# Fitting a minibinder to a cysteine dioxygenase family protein

The surface covered by this binder consisted mostly of loops, with prolines, leucines and tryptophans lying among histidines and acidic side chains. It belonged to a cysteine dioxygenase family protein from Paraburkholderia. All structures and binding outcomes described here were predicted by computer, not measured.

Target sequence: MNEFKVSASREQIIGRLVGALSNDSTSPPLDLLPELRKVLTAARPLGEVLTERQRTGNCERYERDLLYSHPDGHFSIMLLTWQPGQRSPVHGHWTWCGYLVLKGALSEDHFGWEDGKLVQLGERLRSVGDVVVGEPSLHDVHRLGNPHHETAVSLHVYGVGKELIPTHINRIFDSVNV

Starting minibinder, 71 residues: MLMTAEEIKKDLKEIYKGIKESKDPEIKKLFKQYKVAAIGLLYAVEKHPEQYEEFAEEYEKSRKELEKALQ

Predicted starting complex, target first:
């Protein structure tokens, strides 16, 4: 009996994730989110095999590393690396999405609309292994950030191909009332 | 004049049939944009009717852009 097991490589873990997401039918799946949650949960071992670049990130802004984009534009998989203090814009989503925290922790600030203005309603800390999935929504407005002194890493899946990543993932809101 | 989920799915299917033979990269990109908007509207119609207008506006815009490119 083998008393140890060989950990899966990054390529094997990403390949399994791609395979699981690509098994979907050609019809738009309205009940995708439970499966997405399951698929992201299974990707947790990726945190043990991050590259040095992926663990380091970029001092100018959070780093986005495209790991896969489906050739027909069904989804993309990205790795995001957050140095201390780095934050996303405040945004809603044009498409379904999900993420998994692989290293460190992320704060998720929640915003709501009051009298036509965005107001922060709360904050939740997401720890290693946490999975969050979301439907397309312009009313579930949030911002992710790294509030801690160590680098955070998260794995993201978005319901768009790579050519649409700059324009069709996030609906960015330029300012937030305090 | 709210669209139903069945109407959105039917429109998506008919648009795809009209462009499936196209090799034009611009048409393919515009269809992918339209498809994202159509899926967003499906979620609004089925689960979040309060967001219908925002997603319907994006759907109409993307559909019009694709139609113009097909002329």

The binder's second helix ran from the target's Asp72 and Glu163 to its Leu30 and Glu135. The third helix lay against the target's Trp94 and its loop from Pro136 to His139. Each step edited the working design, meaning the best so far, and was compared with it.

## Step 1: Ile39Leu/Leu42Gln/Glu46Asn

The predicted interface for Ile39Leu/Leu42Gln/Glu46Asn was worse than that of the starting design. These second-helix positions had faced the target's Pro28 and Leu30, and the variant could not be placed reliably. Polar replacements may have suited that nonpolar patch poorly, although no edit was tested alone.

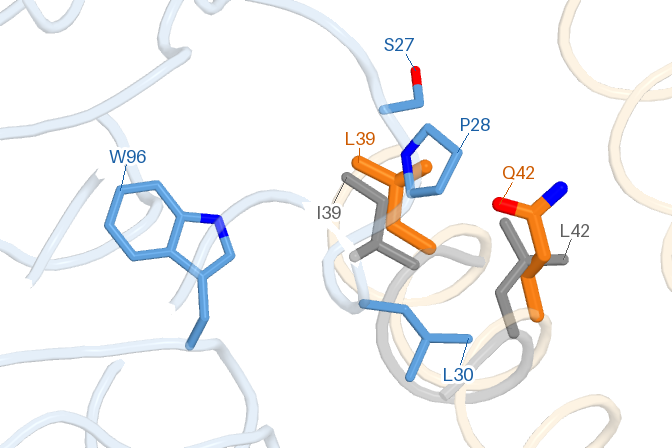
Ile39Leu/Leu42Gln near target Pro28 and Leu30, with old side chains gray, new ones orange and target residues blue. These views use one predicted model apiece and draw its polar contacts as dashes; the discussion ignores those that don't recur across predictions.

## Step 2: Gln33Met

When Gln33Met was introduced, predicted binding stayed about the same. Either side chain reached from the second helix to the target's Leu164 and His168, suggesting that the amide was dispensable. Gln33 was retained.

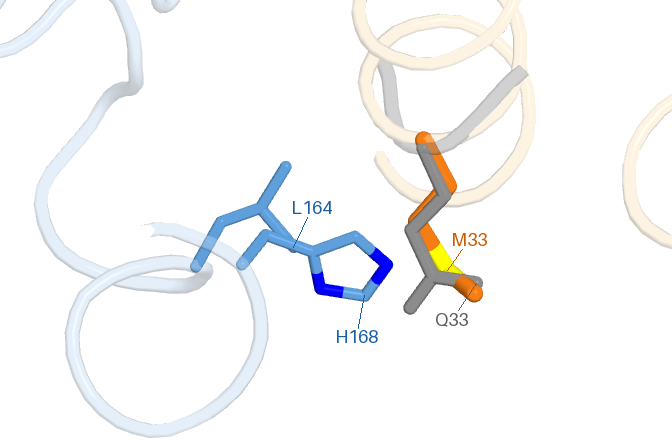
Gln33Met beside target Leu164 and His168.

## Step 3: Gln51Glu

Computationally, the binder carrying Gln51Glu bound more favorably, and it became the working design. This third-helix residue kept its hydrogen bonds to the target's Ser137 and the backbone of Leu138 and His139. Unchanged contacts left the gain unexplained, though a carboxylate may accept such bonds more strongly than an amide.

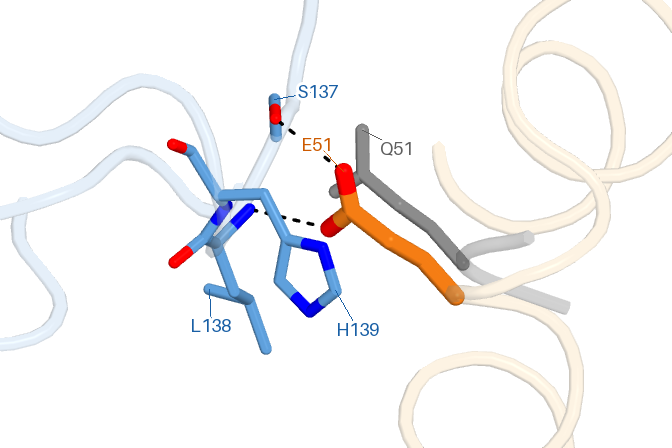
Gln51Glu beside target Ser137, Leu138 and His139.

## Step 4: Val36Thr

Following Val36Thr, the modelled complex was less stable, so valine stayed. Both side chains rested against the target's Val160 from the second helix. Exchanging a methyl for a hydroxyl may have carried a desolvation cost in this setting.

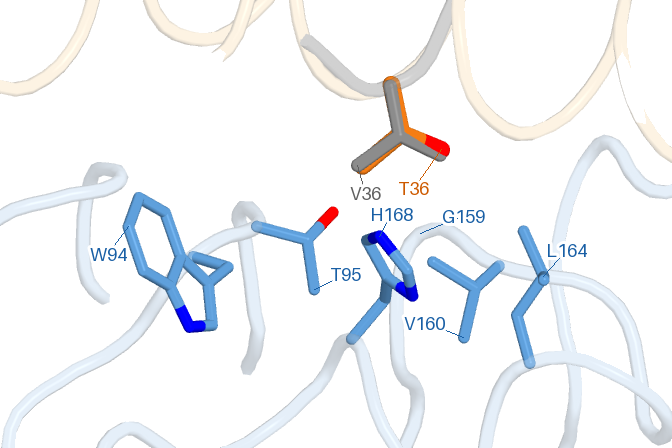
Val36Thr near target Trp94 and Val160.

## Step 5: Lys23Glu/Tyr43Arg/Ala44Gly

The computed effect of Lys23Glu/Tyr43Arg/Ala44Gly was unfavorable for binding. In the second helix, Arg43 formed a salt bridge with the target's Glu135 but gave up tyrosine's packing against Pro29 and Leu30. The binder's Gly44 may also have loosened that helix, while loop position 23 made no lasting contact in either form. All three edits were dropped.

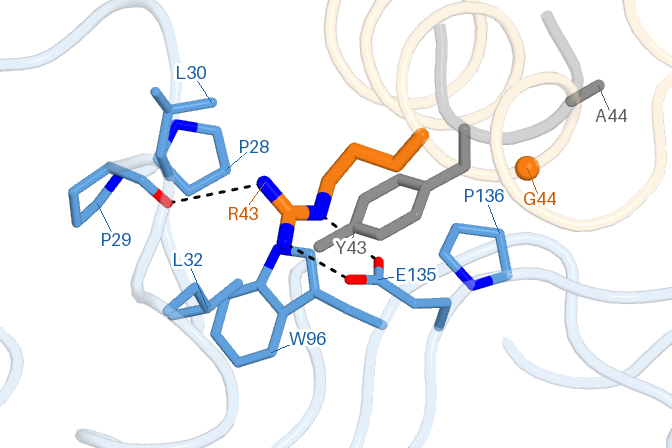
Tyr43Arg/Ala44Gly near target Pro29, Leu30 and Glu135.

## Step 6: Gly40Phe/His48Pro/Glu58Lys

The binder bearing Gly40Phe/His48Pro/Glu58Lys was predicted to stick far worse than the working design, and no dependable arrangement emerged. Gly40 had grazed the target's Trp94 and Pro136, perhaps leaving no room for a ring. Proline could not reproduce the hydrogen bonds from the binder's loop residue His48 to the target's Glu135 and Pro136, and Glu58 had leaned on target Trp94. Any of these edits could have contributed.

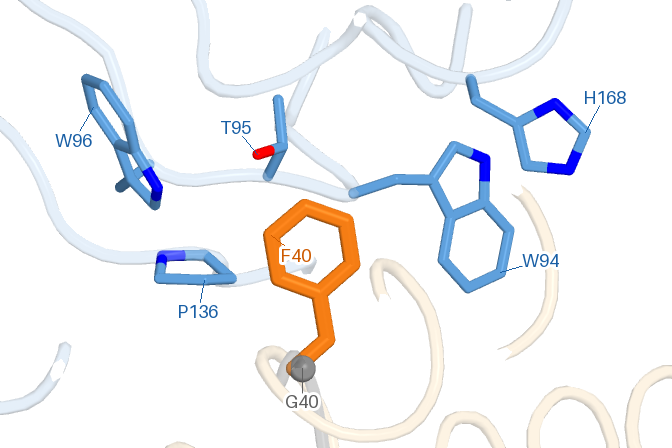
Gly40Phe, overlaid on the earlier design's pose, near target Trp94, Trp96 and Pro136.

## Step 7: Glu51Ala

The predicted interface for Glu51Ala was far worse than that of the working design. Alanine only brushed the target's His139 and lost glutamate's hydrogen bonds to that loop. This single edit pointed to the binder's Glu51 as an anchor.

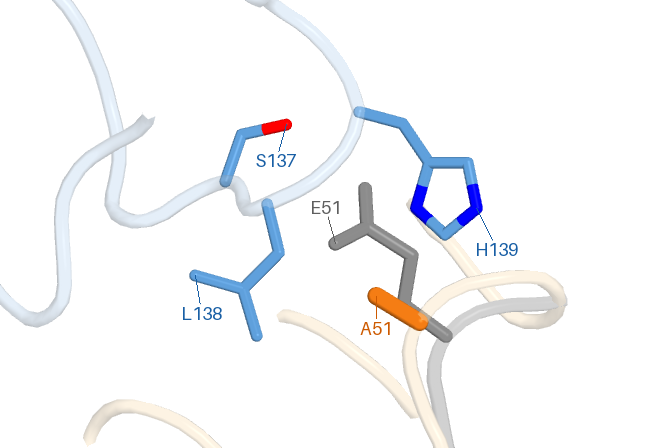
Glu51Ala beside target Ser137, Leu138 and His139.

## Step 8: Phe55Leu

With Phe55Leu in the third helix, expected binding remained about level. Leucine lost contact with the target's Pro136 and Ser137 but still covered Trp94 and Leu138, which may have been the more valuable packing. The working design kept Phe55.

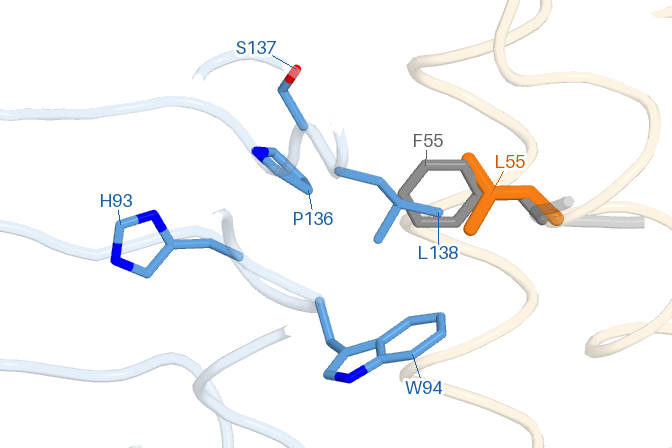
Phe55Leu among target Trp94, Pro136 and Leu138.

## Step 9: Tyr43Asn/Lys47Tyr/Glu50Asn

Computationally, the binder carrying Tyr43Asn/Lys47Tyr/Glu50Asn bound far less favorably, and its placement was uncertain. Tyr43 had spanned the target's Pro29, Leu30, Glu135 and Pro136, a reach that asparagine probably lacked. Lys47 had also touched target Glu135, and Glu50 had skimmed target His139, so the loss could not be assigned to one edit.

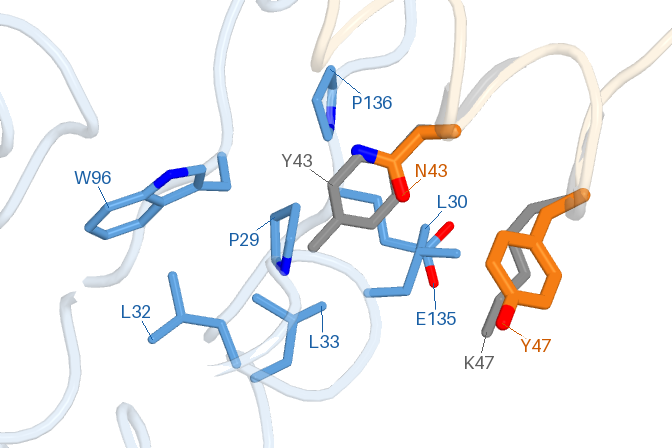
Tyr43Asn/Lys47Tyr, overlaid on the earlier design's pose, near target Pro29, Leu30 and Glu135.

## Step 10: Gln33His/Glu51Phe/Glu54Asp

Following Gln33His/Glu51Phe/Glu54Asp, the complex was predicted to be far less stable, with no trustworthy geometry. Gln33 had contacted the target's Leu164 and His168, and Glu54 its Leu138. Losing the hydrogen bonds of the binder's Glu51 was the likeliest cause, given the result with alanine.

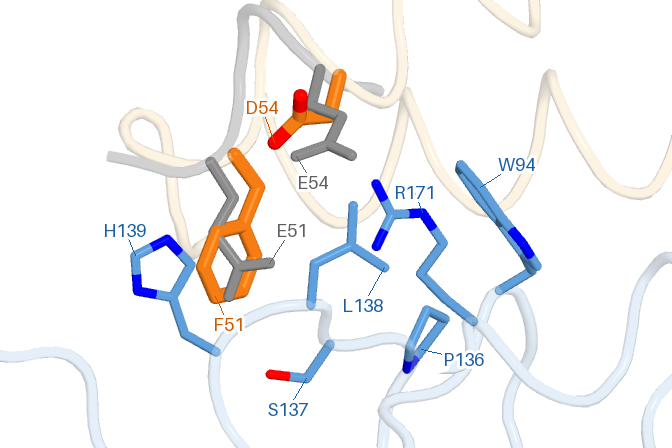
Glu51Phe/Glu54Asp near target Ser137, Leu138 and His139.

## Step 11: Lys32Arg

The computed effect of Lys32Arg was favorable for binding, and the edit joined Glu51 in the working design. From the second helix, arginine preserved the salt bridge to the target's Glu163 and the hydrogen bond to its Pro71 backbone, and added one to its Asp72 backbone. The broad guanidinium group plausibly served these acceptors better than lysine's amine. The binder's first helix also gained contacts with the target's Asp72 and His74.

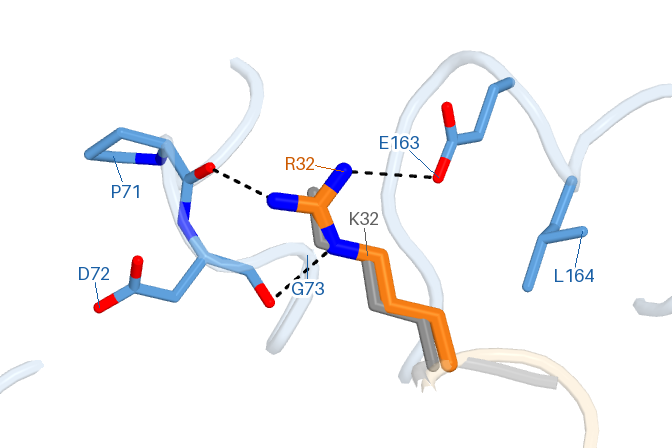
Lys32Arg beside target Pro71, Asp72 and Glu163.

## Step 12: Val36Thr

The binder bearing Val36Thr, now alongside Arg32, was predicted to stick far worse. Valine had packed against the target's Trp94 in this design, whereas threonine met Val160 instead. Losing the tryptophan contact may explain why the penalty was larger than before.

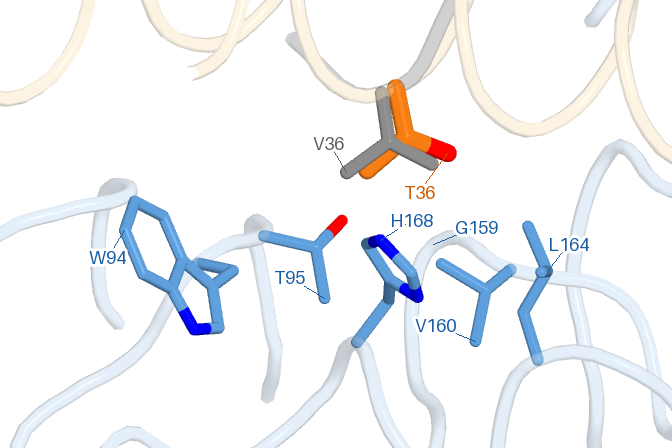
Val36Thr among target Trp94, Val160 and His168.

## Step 13: Tyr43Arg

The predicted interface for Tyr43Arg alone was far worse. Arginine made salt bridges with the target's Glu135 and Asp140 but abandoned Pro29 and Leu30, and the binder's Leu42 and Glu46 lost that leucine too. New charge pairs apparently did not repay the lost nonpolar packing.

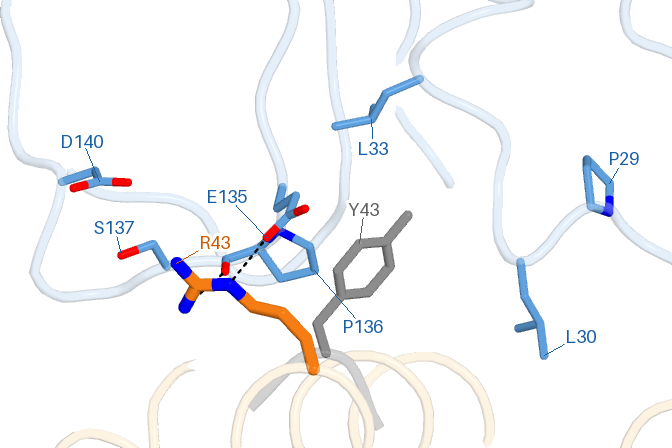
Tyr43Arg near target Pro29, Leu30, Glu135 and Asp140.

## Step 14: Phe55His

When Phe55His was introduced, predicted binding weakened greatly. Histidine kept the target's Leu138 but lost Trp94, Pro136 and Ser137. Since leucine had surrendered the latter two at little cost, nonpolar contact with the tryptophan seemed to matter more than having a ring.

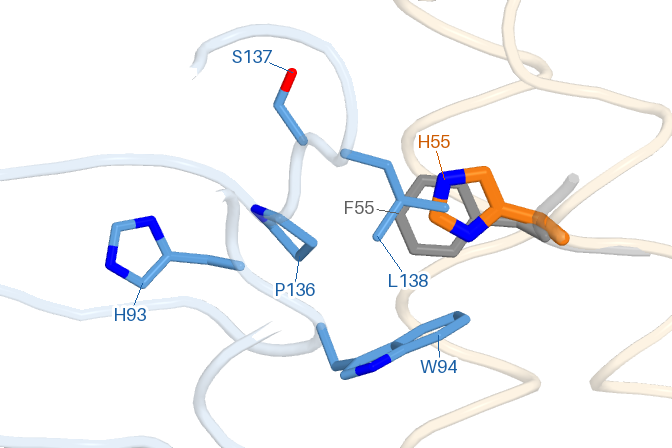
Phe55His among target Trp94, Pro136 and Leu138.

## Step 15: Arg32Phe/Val36Thr/Glu54Asp

Computationally, the binder carrying Arg32Phe/Val36Thr/Glu54Asp bound more favorably, and all three edits were carried forward. Phe32 gave up arginine's salt bridge and hydrogen bonds, lying against the target's Asp72, Gly73, Glu163 and Leu164. Thr36 touched both Trp94 and Val160 of the target. Asp54 stayed on target Leu138 but lost a hydrogen bond to target His139, while the binder's Glu51 gained one.

Threonine had twice been unfavorable alone. Its new surroundings may have accommodated it, or the other edits may have outweighed its cost.

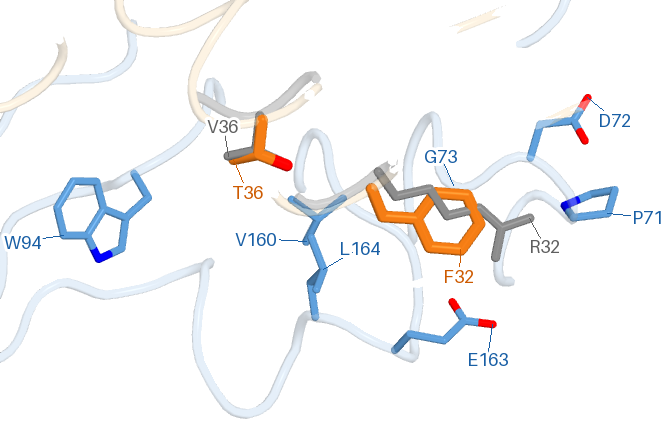
Arg32Phe/Val36Thr near target Asp72, Trp94, Val160 and Leu164.

## Step 16: Glu51Arg

Following Glu51Arg, the modelled complex was far less stable. Arginine paired with the target's Glu135 and Asp140 but lost the hydrogen bonds to its Ser137, Leu138 and His139. That loop appeared to need an acceptor, which arginine's side chain could not supply.

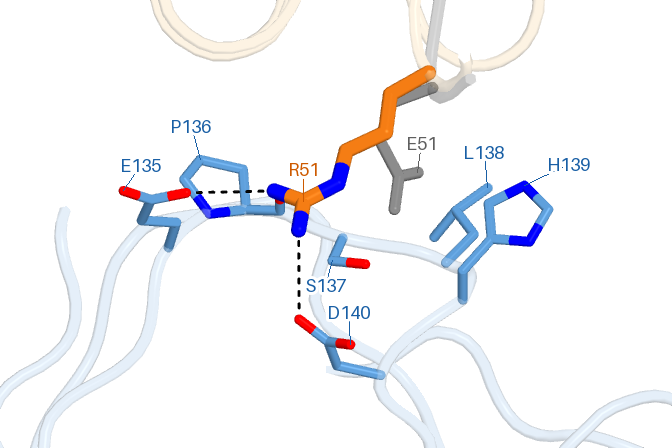
Glu51Arg near target Glu135, Ser137, His139 and Asp140.

## What the target wants from a binder

The best design carried Lys32Phe/Val36Thr/Gln51Glu/Glu54Asp. Its interface was modelled with confidence, and it was predicted to bind far better than the starting design.

Final sequence: MLMTAEEIKKDLKEIYKGIKESKDPEIKKLFFQYKTAAIGLLYAVEKHPEEYEDFAEEYEKSRKELEKALQ

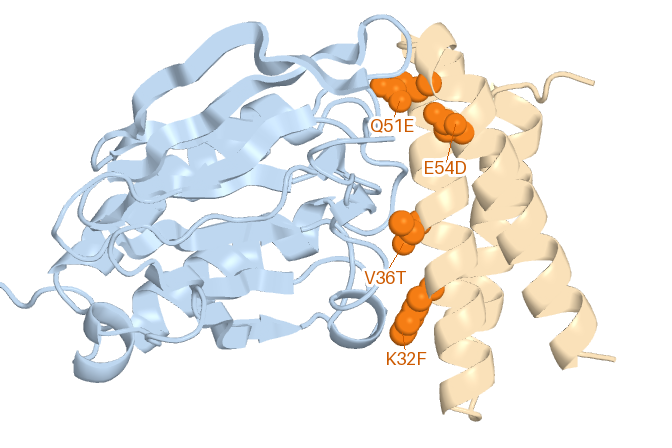
The final complex, with the target pale blue, the binder pale orange and side chains that differ from the start as orange spheres.

The predictions favored a hydrogen-bond acceptor at binder position 51, preferably glutamate, facing the target's Ser137 to His139. They favored tyrosine at 43, bridging the target's Pro29 and Pro136 loops, and phenylalanine or leucine at 55, covering its Trp94. At binder position 32, arginine improved on lysine, while phenylalanine was tried and favored only together with Thr36 and Asp54. Otherwise valine was preferred at 36, and position 33 accepted glutamine or methionine.

The predictions argued against alanine at 51, histidine at 55 and, less certainly, bulk at 40 or polar replacements facing the target's Pro28 and Leu30. They also disfavored arginine at 43 or 51, where salt bridges to the target's acidic residues came at the expense of existing packing or hydrogen bonds.